# Reading a nanobody's interface with a CdiI immunity protein

The target, a CdiI immunity protein domain-containing protein from Kribbella: MGPTDVVGEWEDFVESCTEGYLDDIYEFNNDLDIRALIERLLNDRNLARFQQMGWVRAQVSEVDEKYRAILRPEIDRPTRPWWEARLPRLAGAELAEEFRLRYGVEVEVVND

The starting nanobody, numbered sequentially rather than by an antibody scheme: EVQLVESGGGLVQAGGSLRLSCVASGIGANLGVMAWYRQPPGNERDWVATILYDDTFYADSVKGRFTVSRDNAKNTLYLQMNSLEPEDTATYYCWDYFNGIWGQGTLVTVSS

Here is the predicted structure of the unmutated complex.
Amino acid sequence: MGPTDVVGEWEDFVESCTEGYLDDIYEFNNDLDIRALIERLLNDRNLARFQQMGWVRAQVSEVDEKYRAILRPEIDRPTRPWWEARLPRLAGAELAEEFRLRYGVEVEVVND
Amino acid sequence: EVQLVESGGGLVQAGGSLRLSCVASGIGANLGVMAWYRQPPGNERDWVATILYDDTFYADSVKGRFTVSRDNAKNTLYLQMNSLEPEDTATYYCWDYFNGIWGQGTLVTVSS
Repeated sequence: MGPTDVVGEWEDFVESCTEGYLDDIYEFNNDLDIRALIERLLNDRNLARFQQMGWVRAQVSEVDEKYRAILRPEIDRPTRPWWEARLPRLAGAELAEEFRLRYGVEVEVVND
Repeated sequence: EVQLVESGGGLVQAGGSLRLSCVASGIGANLGVMAWYRQPPGNERDWVATILYDDTFYADSVKGRFTVSRDNAKNTLYLQMNSLEPEDTATYYCWDYFNGIWGQGTLVTVSS
């Protein structure tokens, strides 16, 4: 297992959001934190010269585009990283209710 | 909260070996993404090595002489240092990429 496992975790989260994330807001935010870890790795200048990190960057960029495609622009928060500044357009009932209560935003609810 | 404690430092003659340990404790400890840094006396903290799951990355100055490993059952990260040189004299720190925290350091002195 190598750097691709970090990408795999991010990809799994994005896929879950594409289908409608079913867990609560605390699990959602915890899973989202893998992207912050990835950002620290990609910004680490000591690692930048290694070929494996170039591959990681390319793969993360592909997964990032998938996530960007499903985010809603209604809660854009310019002081937060882009992955935290918007919410996915689909969610399970519990997460969707938390989005409504905390942000005043309605997203499409999927059956769980 | 995660805490990191380094140990294993000491005085060693040039050409010798030491094994440093970094024990992680607390809820949320994750040895999958960790680094070793060192701070020579009167100098800045320098990167030594990073472990990213099964991949390892080394600064040119230590490659071939130092090896990072971990024992997940003991929540311990290791730095095996061989063929030590006086230039390796420093306080060695472990760093947790996921939590963004440092250990308190362990002093290594290599005499000529």

The site combined helical surface with loops. The nanobody's CDR2 reached from the target's N-terminus to target L47, F50 and Q52, while CDR3 lay along target L37, R40, L41 and D44. All structures and binding outcomes here were computed, not measured. Each candidate changed the template, meaning the best nanobody so far, and was compared with it.

## Across CDR2 and CDR3

The first candidate changed T to E at position 56, a CDR2 residue without steady target contact. It was predicted to bind about equally well. The glutamate also found no partner, and the template stayed.

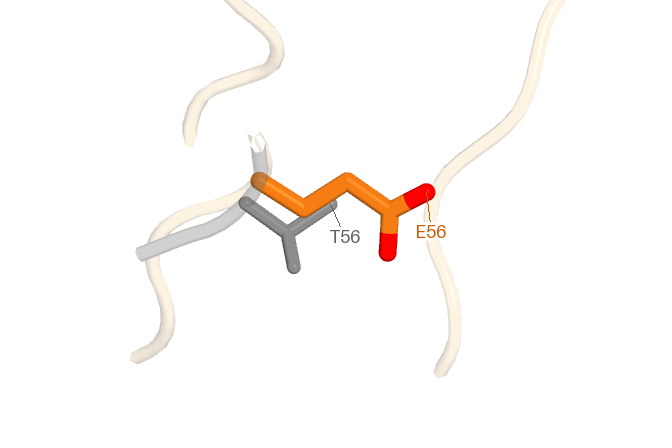
T to E at position 56, with the old side chain gray and the new one orange; target residues, blue in these close-ups, are too distant to appear. The close-ups each come from a single predicted structure, whose polar contacts are dashed; the text follows the consensus of the predictions, so the two can differ.

Next came D to I at position 54, F to I at 57 and Y to V at 97. D54 had hydrogen-bonded to target M1, F57 had packed against target L47, F50 and Q52, and Y97 had touched target L41 and bonded to R40 and D44. The template remained by far the better predicted binder. I57 kept its partners, but the bonds to target M1 and D44 vanished, a plausible cost.

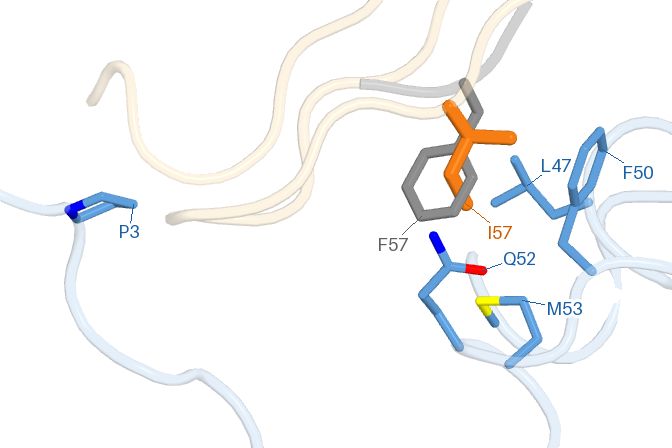
F to I at position 57, near target L47, F50 and Q52.

Y to H at position 53 replaced a ring resting on target D5 and V6. Estimated binding hardly changed. Histidine kept both contacts, so a smaller ring apparently sufficed.

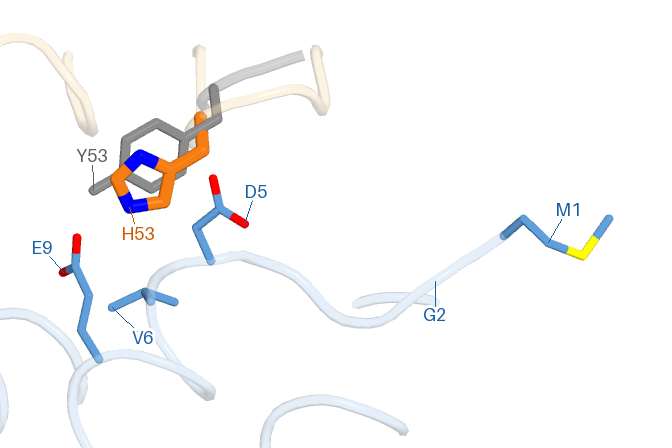
Y to H at position 53, near target D5, V6 and E9.

D to F at position 55 replaced a residue lying against target P3. The modelled interaction was essentially unaffected. Phenylalanine leaned on target Q52 instead, perhaps an even trade.

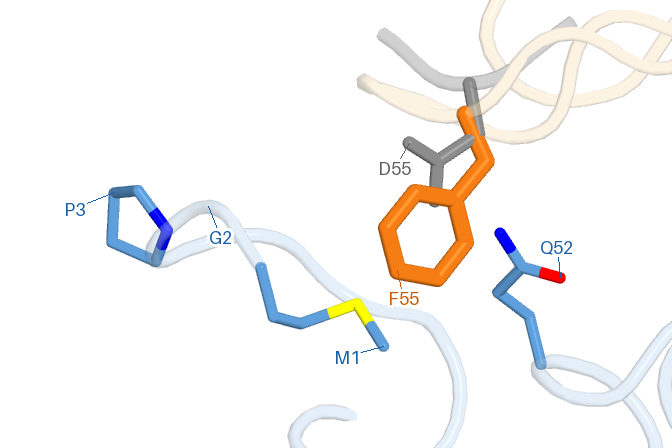
D to F at position 55, near target P3 and Q52.

Y to A at position 53 removed the ring from target D5 and V6 altogether. This variant was also expected to bind about equally well. Alanine touched target T4, and the ring seemed dispensable in this template.

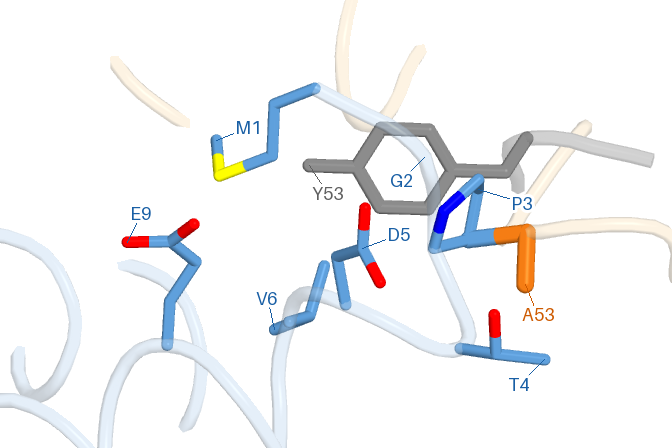
Y to A at position 53, near target T4, D5 and V6.

Another candidate combined F to M at position 57, A to I at 59 and Y to W at 97. F57 had covered target L47, F50 and Q52, A59 had grazed target R49, and Y97 had engaged target R40, L41 and D44. The template was predicted to bind far better. The nanobody docked differently, leaving all three new residues without steady contact and the cause unresolved.

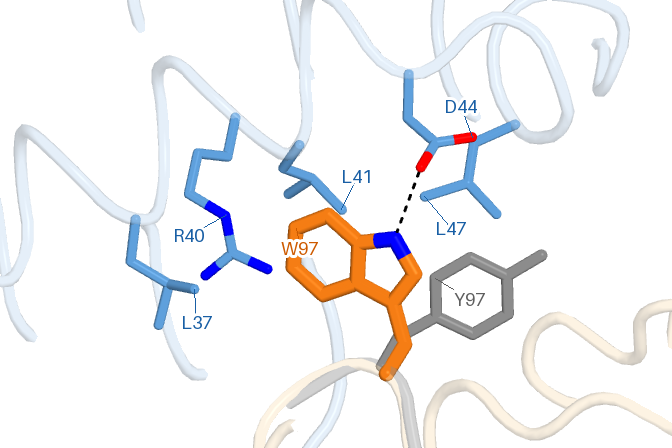
Y to W at position 97, near target R40, L41 and D44, with the old binder laid onto the new pose.

Y to N at position 58, Y to N at 97 and F to Y at 98 came together. Y58 had brushed target R49 and F50, Y97 had bonded to target R40 and D44, and F98 had met target L37 and R40. Estimated binding diminished. Y98 gained a hydrogen bond to the backbone of target N30, but N97 lost target L41 and D44. Nanobody D54 also came close to target D5, where like charges may have repelled.

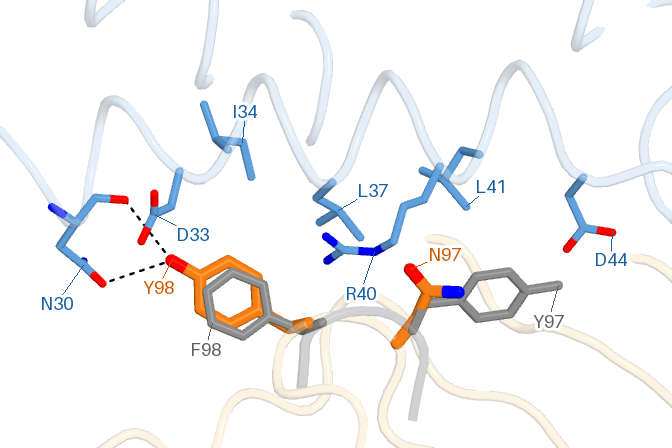
F to Y at position 98 and Y to N at 97, near target N30, L37, R40 and D44.

F to Y at position 98 then appeared alone, altering the ring on target L37. The predicted interaction was about the same. Tyrosine kept that packing and the backbone bond to target R40, and also touched D33. The previous loss therefore probably involved the other changes.

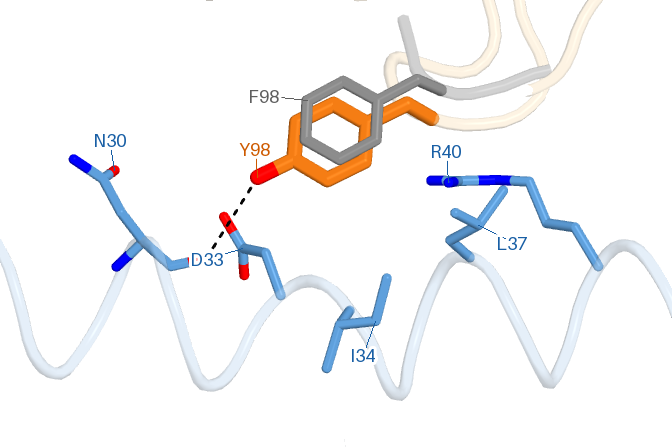
F to Y at position 98, near target D33, L37 and R40.

A to S at position 59 altered a residue just within reach of target R49. The variant was expected to bind about equally well. Serine remained peripheral, and the starting nanobody was still the template.

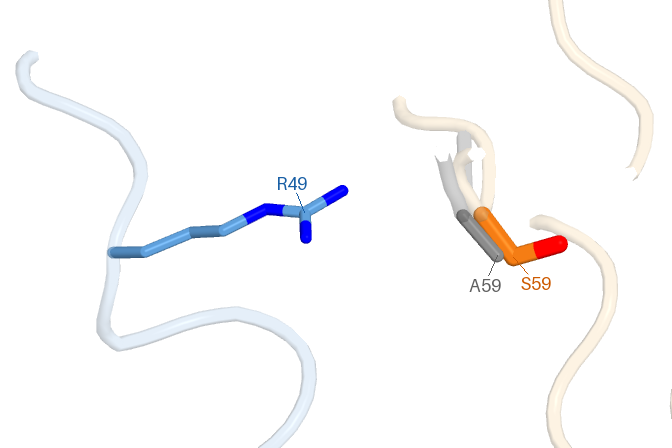
A to S at position 59, beside target R49.

## CDR2 and its nonpolar neighbours

F to M at position 57, by itself, replaced the ring against target L47, F50 and Q52. This candidate outperformed the template in predicted binding and took its place. Methionine kept all three partners and reached target M53, perhaps because a flexible chain fitted the patch better than a rigid ring. Elsewhere, nanobody L52 gained packing on target V6, and nanobody Y53 and Y37 bonded to target E9 and D44, respectively.

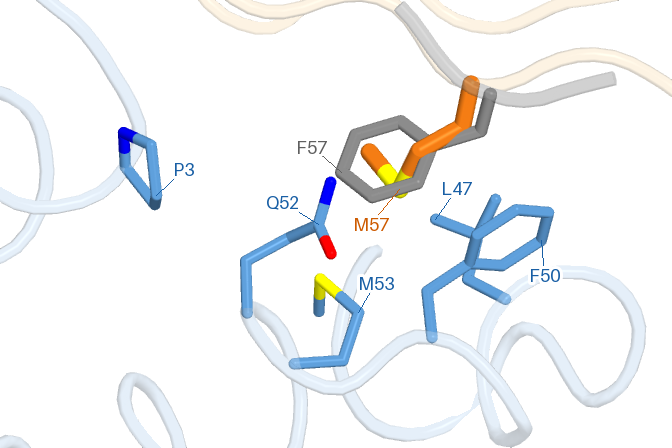
F to M at position 57, near target L47, F50, Q52 and M53.

L to F at position 52 enlarged a side chain lying against target P3 and V6. Estimated binding fell sharply. The ring exchanged target P3 for L41, and nanobody Y53 lost its bond to target E9. The extra bulk may have displaced the loop.

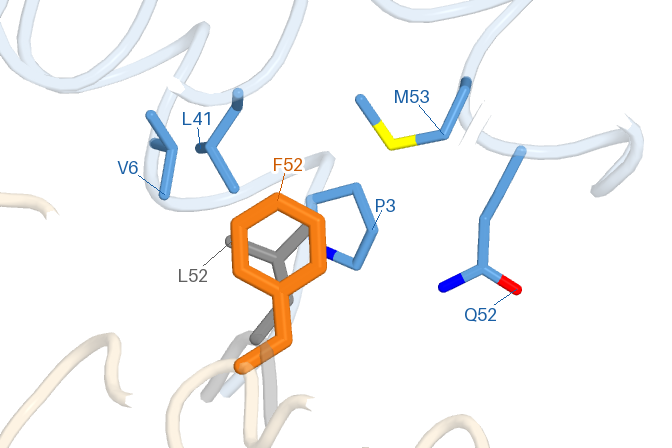
L to F at position 52, near target P3, V6 and L41.

## CDR3 along target L37 to D44

One candidate joined D to E at position 54, D to P at 55 and Y to S at 97. D54 had bonded to target M1, D55 had met target P3 and Q52, and Y97 had engaged target R40, L41 and D44. The modelled interaction was disfavoured. E54 lost steady contact, P55 only grazed target Q52, and S97 kept just the backbone bond to target R40. Any of these losses could have contributed.

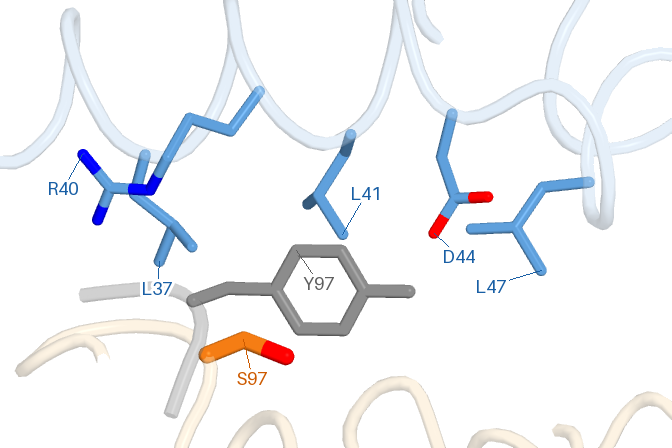
Y to S at position 97, near target R40, L41 and D44.

Y to F at position 97 removed only the hydroxyl from the residue bonded to target D44. The variant was predicted to bind far worse. The ring still packed against target L41 and D44, but the hydrogen bond to D44 disappeared, along with some CDR2 contacts. That bond probably helped anchor the nanobody.

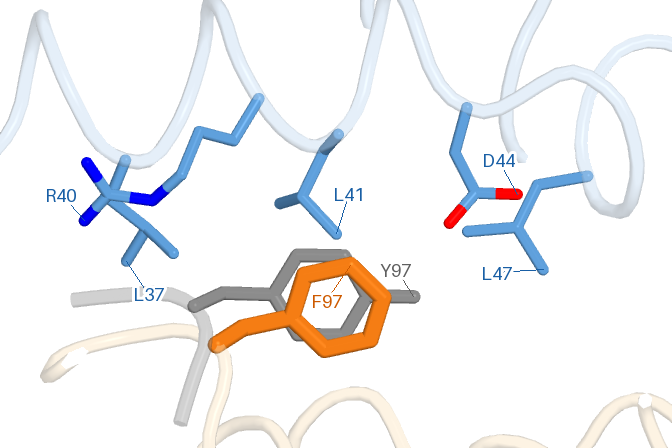
Y to F at position 97, near target L41 and D44.

Y to V at position 97 took away the whole ring from target R40, L41 and D44. The template remained much the stronger predicted binder. Valine scarcely reached target R40 and L41, apparently too short to fill the space, and it had no side-chain donor for D44.

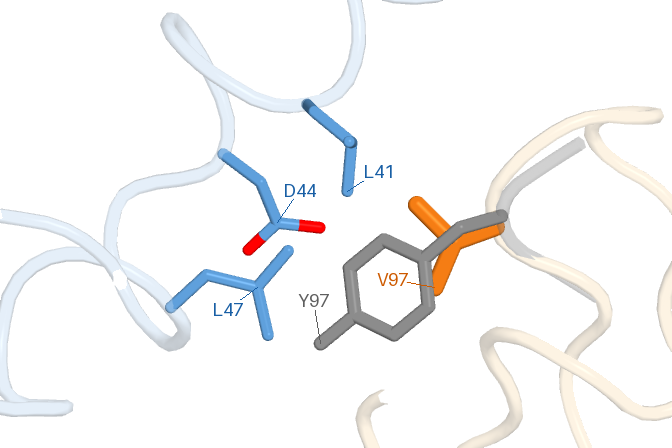
Y to V at position 97, near target L41, D44 and L47, with the old binder laid onto the new pose.

Y to W at position 97 set a larger ring against the same target residues. Estimated binding dropped steeply. Tryptophan packed broadly and even hydrogen-bonded to target D44, but in a different pose. A donor alone was evidently insufficient, and tyrosine's shape probably mattered too.

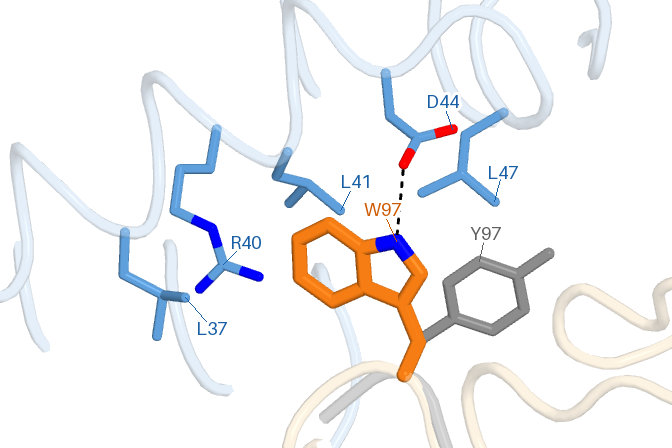
Y to W at position 97, near target L37, R40, L41, D44 and L47, with the old binder laid onto the new pose.

L to Y at position 52, Y to F at 53 and Y to K at 97 followed together. L52 had touched target P3 and V6, Y53 had met target M1, D5, V6 and E9, and Y97 had bonded to target R40 and D44. The predicted interaction was strongly disfavoured. No reliable docking emerged, so contacts could not explain the result, although positions 52 and 97 had each proved sensitive alone.

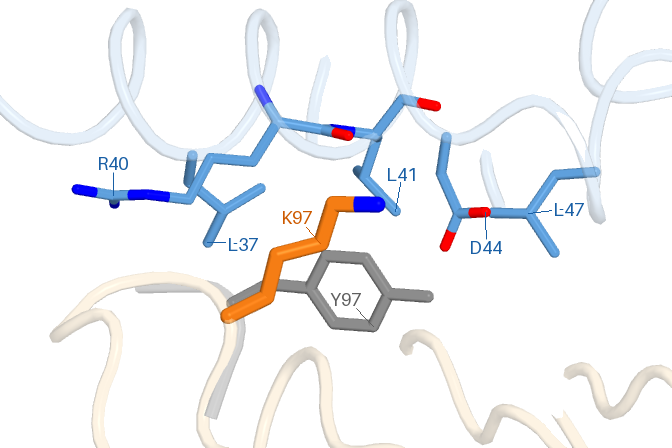
Y to K at position 97, near target R40, L41 and D44, with the variant laid onto the earlier design's pose.

G to E at position 100 added a side chain where glycine had only skimmed target R40. The variant was expected to bind better and became the template. Glutamate packed against target R40 and formed a salt bridge with it. This charge pairing probably outweighed the loss of nanobody Y37's bond to target D44 and some of Y97's packing.

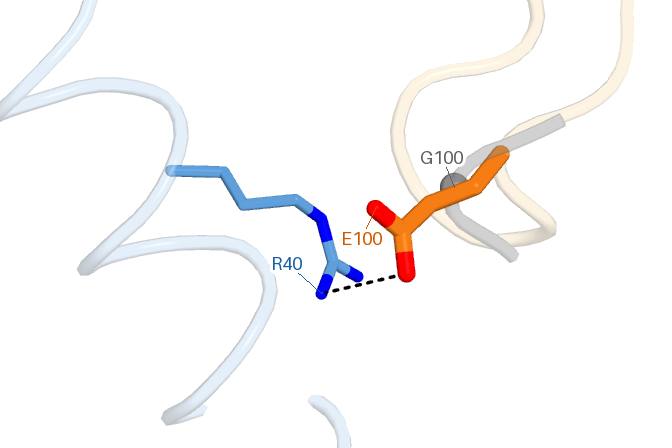
G to E at position 100, beside target R40.

## CDR1 and the flank of CDR2

L to R at position 31 changed a CDR1 residue with no steady target contact. The template remained the better predicted binder. Arginine formed a salt bridge with target E9 and a backbone bond with V6, but the pose shifted and nanobody V33 left target L37 and L41. The lost packing may have cost more than the new bonds repaid.

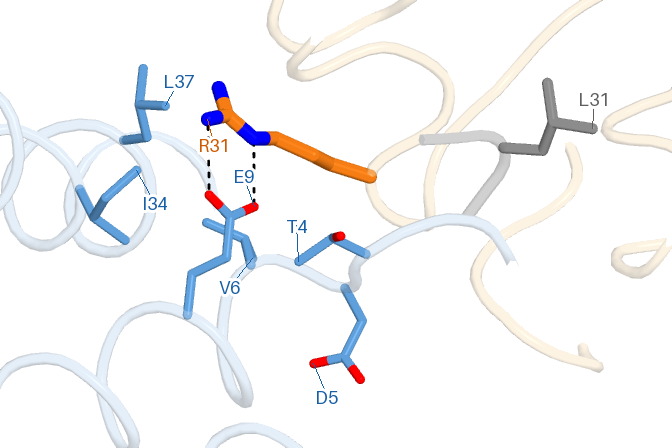
L to R at position 31, near target V6, E9 and L37, with the old binder laid onto the new pose.

L to R at position 31 returned alongside T to E at 56 and Y to K at 58. L31 had lacked steady contact, T56 had brushed target Q52, and Y58 had brushed target R49 and F50. Estimated binding improved, and all three changes were kept. R31 paired with target E9 while V33 retained its packing, K58 made a backbone hydrogen bond to target R49, and E56 stayed peripheral. The combination may have allowed the salt bridge without disturbing the pose, but no single change could be credited.

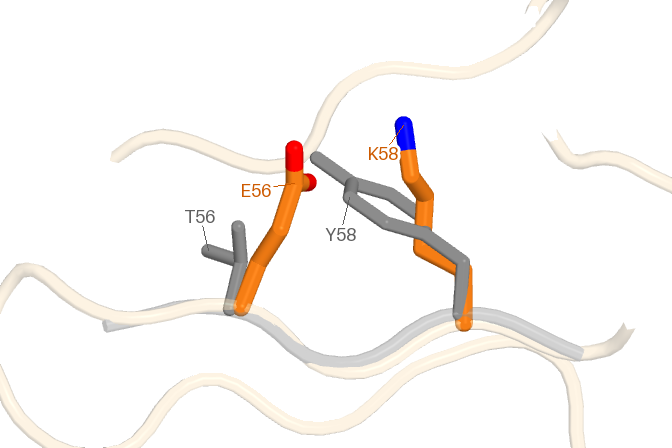
Y to K at position 58 and T to E at 56, with no target residue close enough to be drawn.

## What the target wanted

That last candidate was the best overall, carrying R31, E56, M57, K58 and E100. It had a confidently modelled interface and was predicted to bind far better than the starting nanobody.

Its sequence: EVQLVESGGGLVQAGGSLRLSCVASGIGANRGVMAWYRQPPGNERDWVATILYDDEMKADSVKGRFTVSRDNAKNTLYLQMNSLEPEDTATYYCWDYFNEIWGQGTLVTVSS

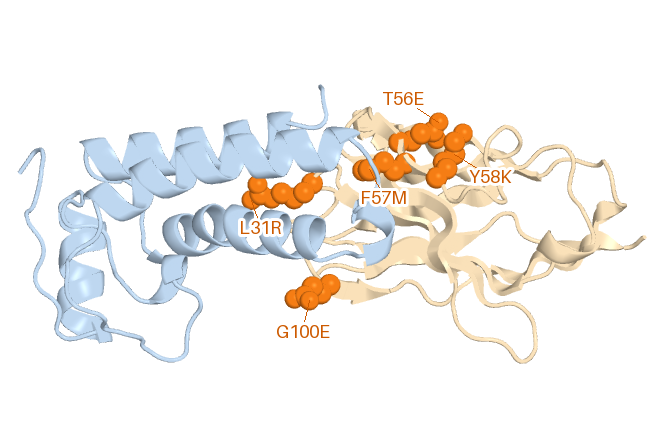
The final complex, with the target pale blue, the nanobody pale orange and side chains that differ from the start as orange spheres.

The predictions favoured nonpolar packing supported by well-placed polar groups. In the nanobody, that meant tyrosine at 97 to cover target L41 and bond to D44, leucine at 52 against target P3 and V6, and flexible methionine at 57 against target L47, F50 and M53. Position 98 accepted either phenylalanine or tyrosine over target L37. Nanobody V33 and W47 supplied further packing, while D54 bonded to target M1 and D60 paired with target R49, though none of these four was varied alone.

Among added charges, the predictions favoured glutamate at 100 facing target R40, and arginine at 31 facing target E9 only in company with the changes at 56 and 58. Positions 53, 55, 56 and 59 tolerated the single changes tried. The predictions argued against replacing Y97, putting an aromatic ring at 52, or gaining new contacts at the price of the established pose.